A helical minibinder against a Yersiniaceae plasmid stabilization system protein

Let us begin with the surface the binder covered. On our target, a plasmid stabilization system protein from Yersiniaceae, it ran from helices across a loop to a strand. Leucine, methionine, phenylalanine and proline formed a nonpolar patch, accompanied by histidines, an aspartate and arginines.

The target sequence: MSRYKIAREAQDDLFDIQRYSQAHWGKAQSDKYLSELSDLFSLLATHPDMGRPVSFHKDLFRFPHQHHVAYFLTTPAGLIFIAIMHKSRSPADTLSMRLHEPEASYQVMLQD

The starting design, a 64-residue minibinder: LEFLKGFTATEILYLMALRSEARRKVRENPDISEEKKEEIEKIFQKIHEILWEVYEELLEEEAQ

Computed backbone of the complex, before any changes:
Amino acid sequence: MSRYKIAREAQDDLFDIQRYSQAHWGKAQSDKYLSELSDLFSLLATHPDMGRPVSFHKDLFRFPHQHHVAYFLTTPAGLIFIAIMHKSRSPADTLSMRLHEPEASYQVMLQD
Amino acid sequence: LEFLKGFTATEILYLMALRSEARRKVRENPDISEEKKEEIEKIFQKIHEILWEVYEELLEEEAQ
């Protein structure tokens, strides 16, 4: 059973992706893309070593999907996705800011 | 990497998952010496590097 959480800011990223993709690709393609991201999160939670490390934090990893890169922390309790950013964006400032978030802002998303 | 040209990005994704599973089985096997586990780990690292490069190429092709 795979376990992961999606941090509040990463949930906001997914919402922004949904709005952008629906406006530019239509609802059917937007739904398909978000479903693909959800499937990826589950796969990464089972196989976190598929990701590549992000150099400024020892527990931070990245994995690309289509137009975005998912950034996640590994923890003993599972993965925490902290950002899903368009591949053209420089991630350093965003990741630095989100790594200082209080732990209470994370939500637990258990996959049944 | 031309021998992987017939794969989709999704198929490469599942090869990464399979590599991950194999790596875990080796690590958890008490019958394999720590020295041999370290040798096999280098092979898994190389496989990951290759699959990652192919995956990124396939994503770029699908985005074009």

The binder's first helix lay against target L43, H47, D49, M50 and F63, while its second met target M50 to R52 and the strand from R62 to H65. All structures and binding outcomes here were computed, not measured. Each mutant was made from the best design so far, which I call the parent, and compared with it.

1. Under Y14->H, in the first helix, the predicted interaction with the target was essentially unaffected, and the parent stayed. The tyrosine had rested against target L43, whereas the histidine found no steady partner. That suggests this contact contributed little.

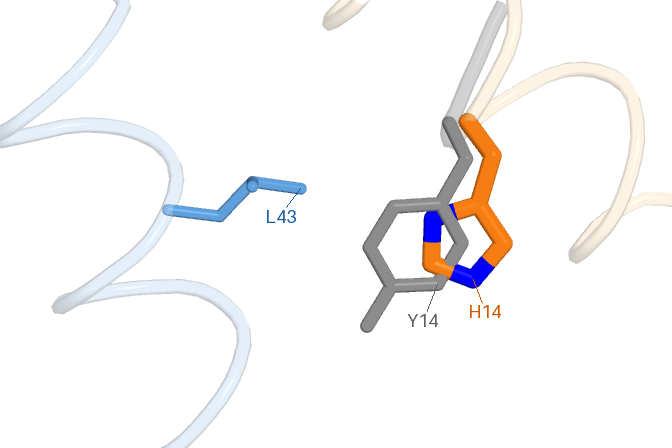
Y14->H beside target L43, with the old side chain in gray, the new one in orange and the target in blue. Only one of the repeated predictions is pictured each time, with dashes for its possible hydrogen bonds; a bond that most other predictions lack is treated as absent in the text.

2. Predicted binding strength for W52->D with E56->D, both in the second helix, was far lower than for the parent. The tryptophan had spread across target G51, R52, R62, F63 and P64, while binder E56 only grazed the strand. Both aspartates formed salt bridges with target R52, but the broad packing vanished, as did the hydrogen bond from binder H48 to the backbone of target M50. Charge pairs probably could not repay that loss, though the two mutations were not separated.

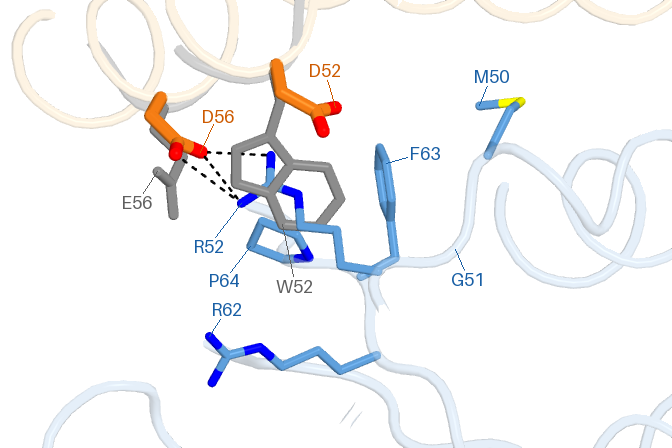
W52->D and E56->D with target M50, G51, R52, R62, F63 and P64.

3. With L13->K in the first helix, the binder was predicted to bind better, and this mutant became the parent. The leucine had touched target L43, M50 and F63. The lysine still lay against L43 and F63, as its long hydrocarbon stem allows, and on the other helix binder E56 gained a salt bridge with target R62. That bridge may have helped, since the local packing alone did not explain the gain.

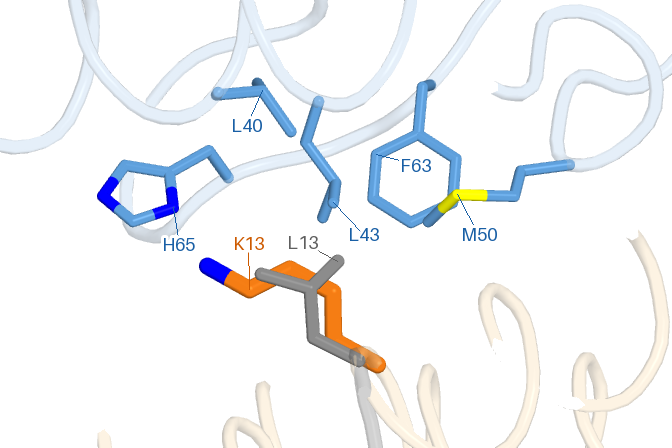
L13->K among target L40, L43, M50, F63 and H65.

4. For S20->L, in the first helix, the predicted outcome was a large loss of affinity. The serine had sat against target H47 and hydrogen-bonded to both H47 and D49. The mutant could not be placed reliably on the target, so I cannot describe its contacts. Leucine is bulkier and has no hydroxyl, and presumably fitted this polar spot poorly.

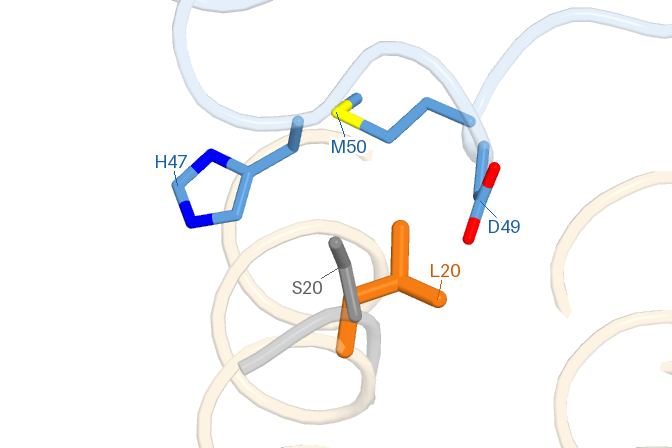
S20->L near target H47, D49 and M50.

5. Under A17->T and R23->K, both in the first helix, the modelled interaction was strongly disfavoured. The threonine kept alanine's contacts with target L43 and H47 and added M50, while the lysine preserved the salt bridge to target D49. Binder Y14 came away from target L43. These small shifts hardly explained so large a drop, and we cannot assign it to either mutation.

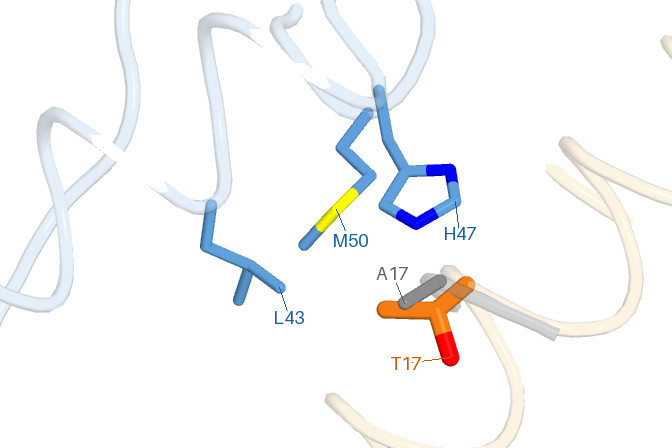
A17->T with target L43, H47 and M50.

6. Computed binding strength for E49->Q, in the second helix, seemed level with the parent, which was retained. The glutamate had only brushed target R52. The glutamine hydrogen-bonded to it, and binder R24 gained a hydrogen bond to the backbone of target T46. Notice that extra bonds brought no clear benefit, perhaps because water serves such groups about equally well.

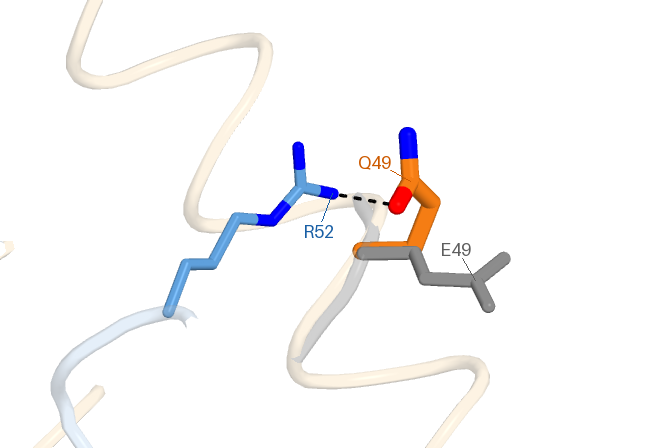
E49->Q beside target R52.

7. With M16->Y in the first helix and H48->L in the second, the binder was expected to bind far worse. The tyrosine, like the methionine, contacted target M50 and F63, but the leucine could not replace histidine's hydrogen bond to the target M50 backbone. Binder W52 picked up a bond to that backbone, and binder E56 a salt bridge to target R52. Meanwhile binder K13, Y14 and W52 lost their packing against target F63, L43 and R62, respectively. Either the bulky ring or the missing histidine could have unsettled the fit.

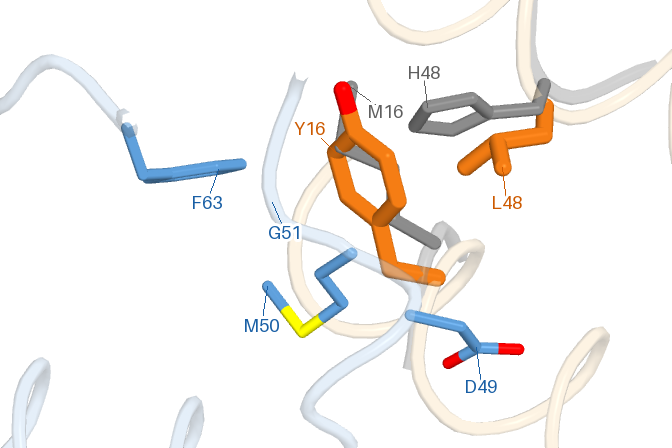
M16->Y and H48->L with target D49, M50, G51 and F63.

8. For R19->V with E21->K, in the first helix, the prediction was a loss of affinity. Binder position 21 scarcely reached target H47 with either side chain, but the valine gave up arginine's salt bridge to target D49. Binder R23 lost its own bridge too, and binder S20 its hydrogen bonds. New contacts, including a bridge from binder R27 to target D49, apparently did not make up for the disrupted polar network.

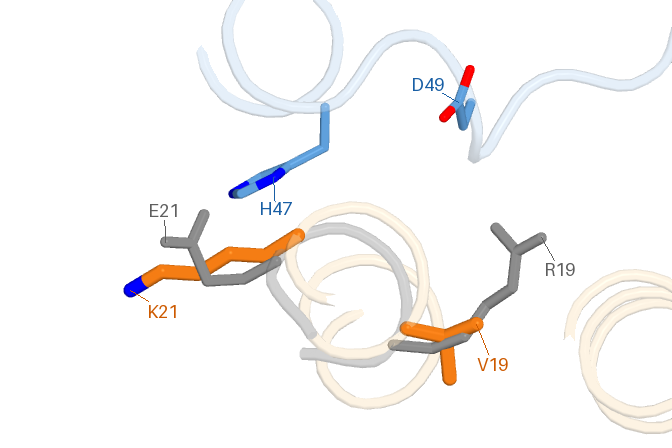
R19->V and E21->K near target H47 and D49.

9. Under A17->E, the interaction was predicted to be disfavoured. The glutamate still lay against target L43 and H47, but binder Y14 left target L43 and binder S20 lost its hydrogen bond to target H47. Taken with the earlier threonine mutant, this hints that the position had little room for anything beyond alanine.

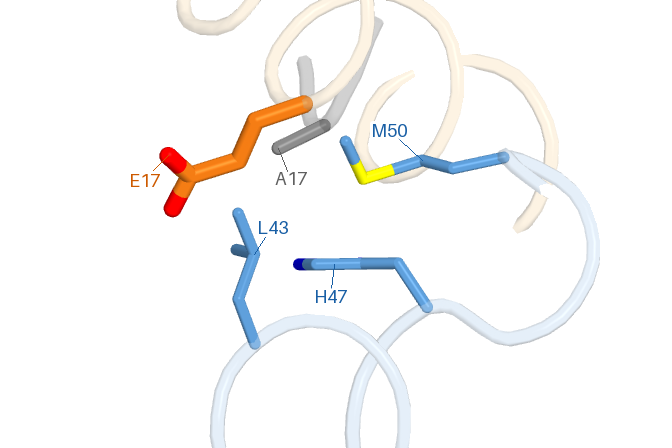
A17->E with target L43, H47 and M50.

10. Modelled binding strength for M16->G was lower than for the parent. The methionine had nestled against target M50 and F63, whereas the glycine made only glancing contact with M50. Removing the side chain probably left that nonpolar surface poorly covered, and glycine also tends to loosen a helix.

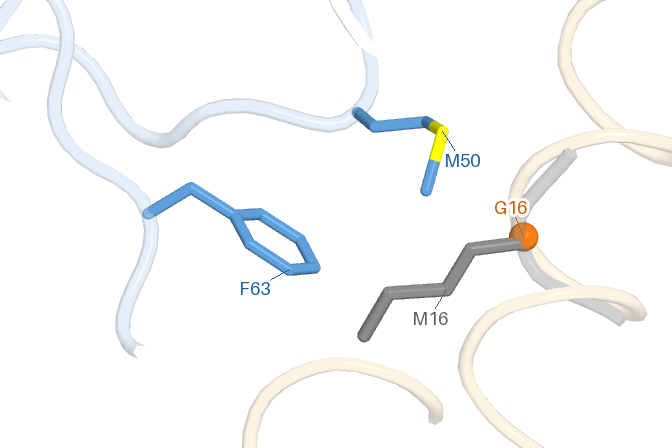
M16->G opposite target M50 and F63.

11. With S20->T and E56->Q in place, the binder was predicted to bind much worse. The threonine pressed against target H47, D49 and M50, keeping the hydrogen bond to H47 but losing the one to D49. The neutral glutamine gave up the salt bridge to target R62 and merely skimmed P64. Each mutation removed a polar link, so either or both may have been responsible.

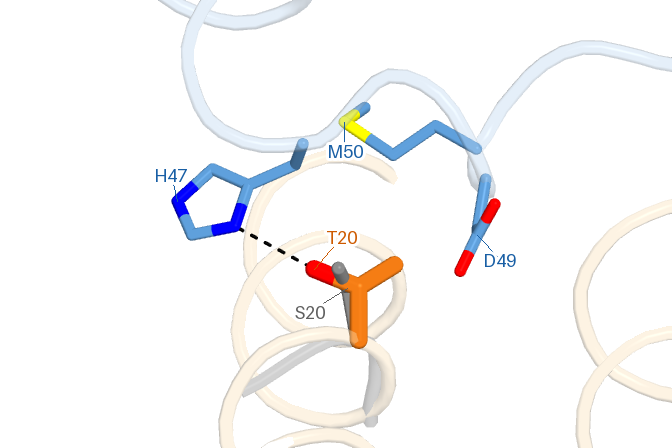
S20->T with target H47, D49 and M50.

12. For L59->A, late in the second helix, the computed outcome was a loss of affinity. The leucine had covered target P64 and Q66, and the alanine made no lasting contact. Binder A63 settled against target Q66, but seemingly could not stand in for the longer nonpolar side chain.

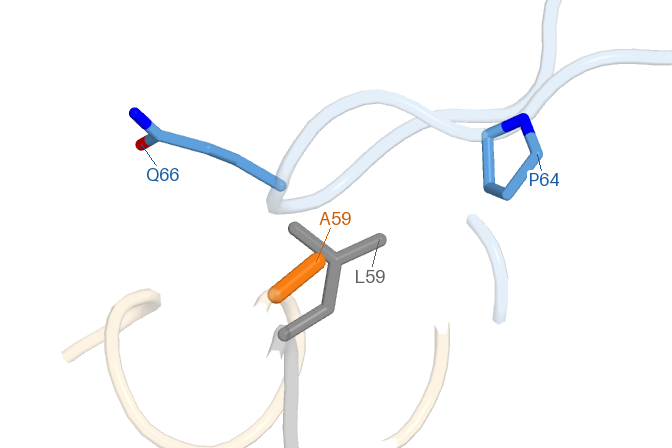
L59->A near target P64 and Q66.

13. Under Y55->F, in the second helix, the predicted interaction was heavily disfavoured. The ring still sat on target F63 and P64, but without the hydroxyl its hydrogen bond to the P64 backbone was gone. Binder H48 switched its backbone bond from target M50 to G51, while binder W52 bonded to the target M50 backbone and left R62. I infer that this one hydroxyl helped hold the second helix in position.

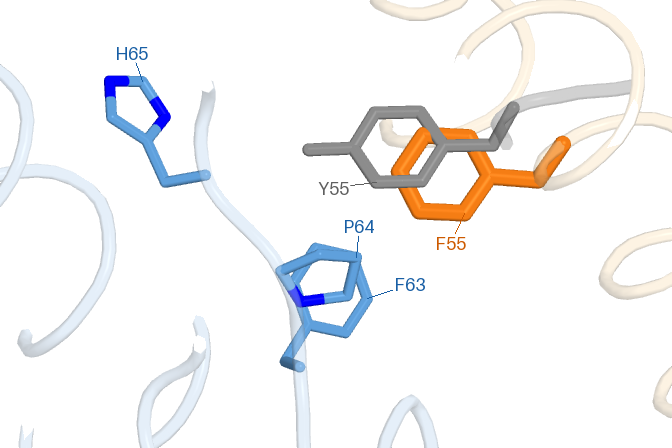
Y55->F with target F63, P64 and H65.

14. Predicted binding strength for W52->M seemed level with the parent, so the mutation was not carried forward. The methionine kept contact with target R52, F63 and P64 but let go of G51 and R62. Binder H48 gained packing against target M50 and a hydrogen bond to the D49 backbone, and binder E56 added a salt bridge to target R52. Apparently a smaller nonpolar side chain could serve here.

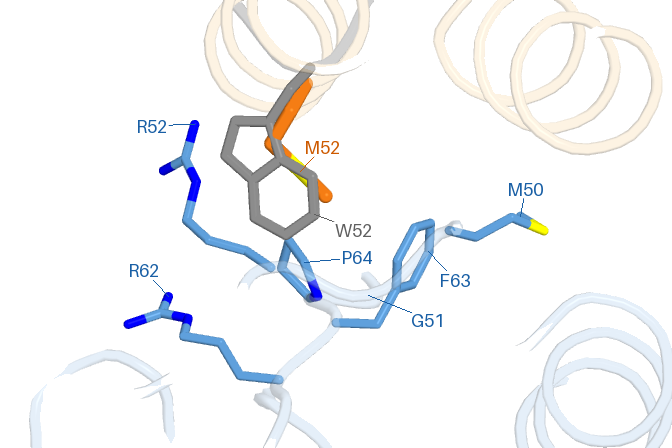
W52->M among target M50, G51, R52, R62, F63 and P64.

15. With W52->F and, near the end of the second helix, A63->L, the binder was predicted to bind better, and both mutations joined K13 in the new parent. The phenylalanine retained all of tryptophan's partners except target G51. The leucine lay against target Q66 and K87, where alanine had hardly reached K87. Binder H48 and E56 gained the same contacts as in the previous mutant, so those alone seem unlikely to explain the improvement. The ring, the added leucine packing or both may have done it.

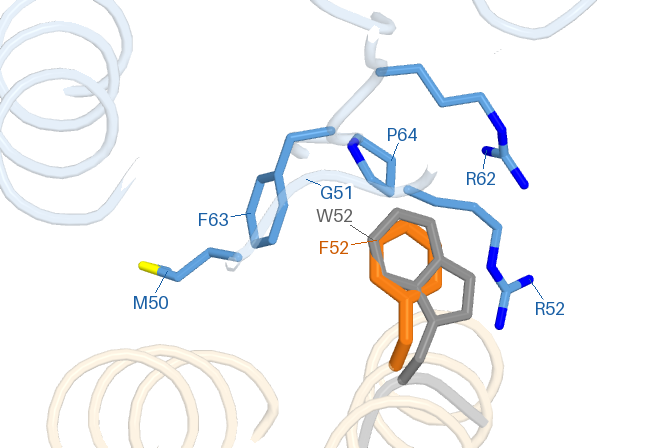
W52->F among target M50, G51, R52, R62, F63 and P64.

16. For R24->S, in the first helix, the predicted outcome was no real change in affinity, and the parent stood. Neither side chain held a steady contact with the target, which probably explains why so different a residue was tolerated.

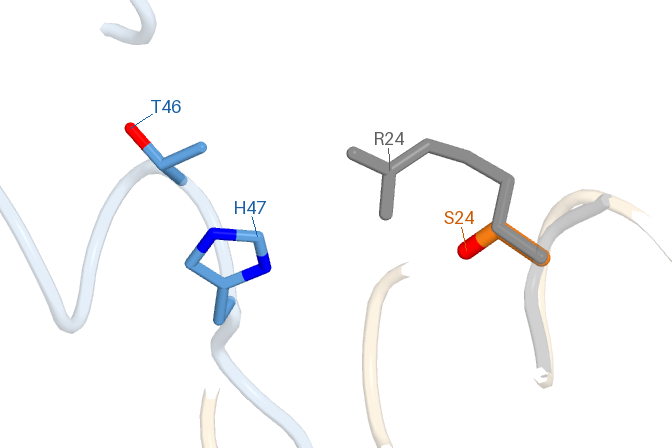
R24->S with target T46 and H47.

17. Under R19->S and Y55->M, the modelled interaction was disfavoured. The serine lost arginine's salt bridge and backbone hydrogen bond to target D49. The methionine still covered target F63 and P64 but lacked tyrosine's bond to the P64 backbone. Elsewhere, binder A17 gained contact with target M50 and binder Y14 left target L43. The lost polar links were the likely cause, though their shares are unknown.

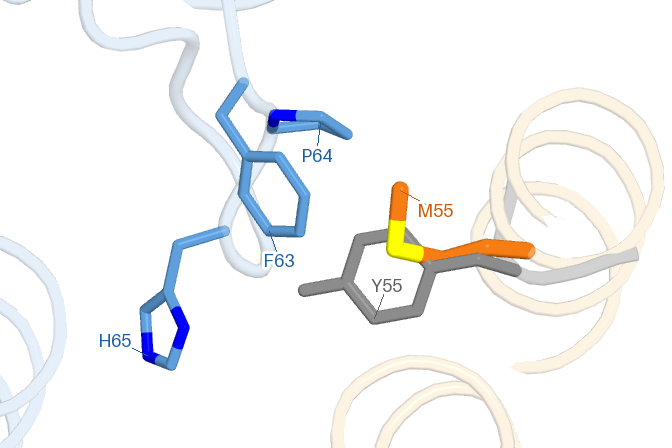
Y55->M with target F63, P64 and H65.

The best design overall was therefore mutant 15, carrying L13->K, W52->F and A63->L. It was predicted to bind far better than the starting design, with a confidently modelled interface.

Its sequence: LEFLKGFTATEIKYLMALRSEARRKVRENPDISEEKKEEIEKIFQKIHEILFEVYEELLEEELQ

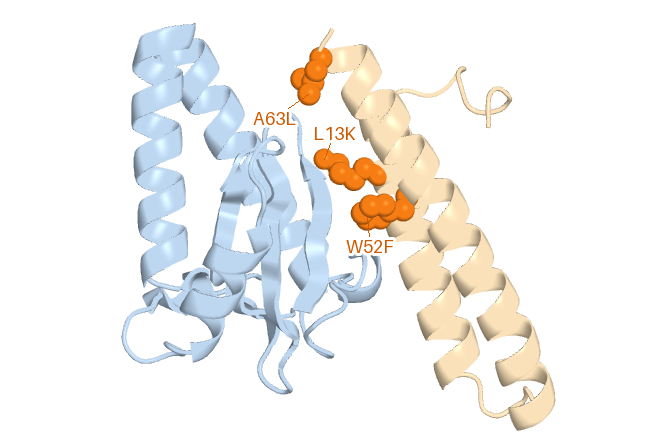
The whole final complex, with the target in pale blue, the binder in pale orange and the side chains that differ from the start as orange spheres.

So what does this target want from a binder? On the first helix, the predictions favoured nonpolar cover for target L43, M50 and F63, supplied largely by binder M16 and the stem of K13, where lysine outdid leucine. They also favoured small residues facing target H47, namely alanine at binder position 17 and a hydrogen-bonding serine at 20, with binder R19 and R23 paired to target D49.

On the second helix, they favoured tyrosine at 55, with its hydroxyl on the target P64 backbone, a sizeable nonpolar residue at 52 and leucine at 59. The best design also had H48 bonded to the target backbone, E56 bridging target R52 and R62, and L63 reaching target Q66 and K87, although none of these three positions was changed alone. Binder positions 14, 24 and 49 tolerated the substitutions tried.

The predictions argued against enlarging binder residues 17 or 20, cutting back 16 or 59, and removing the hydroxyl at 55. Less certainly, because the evidence came from paired mutations, they also argued against giving up the arginine at 19 or trading nonpolar packing at 52 for a short acidic side chain.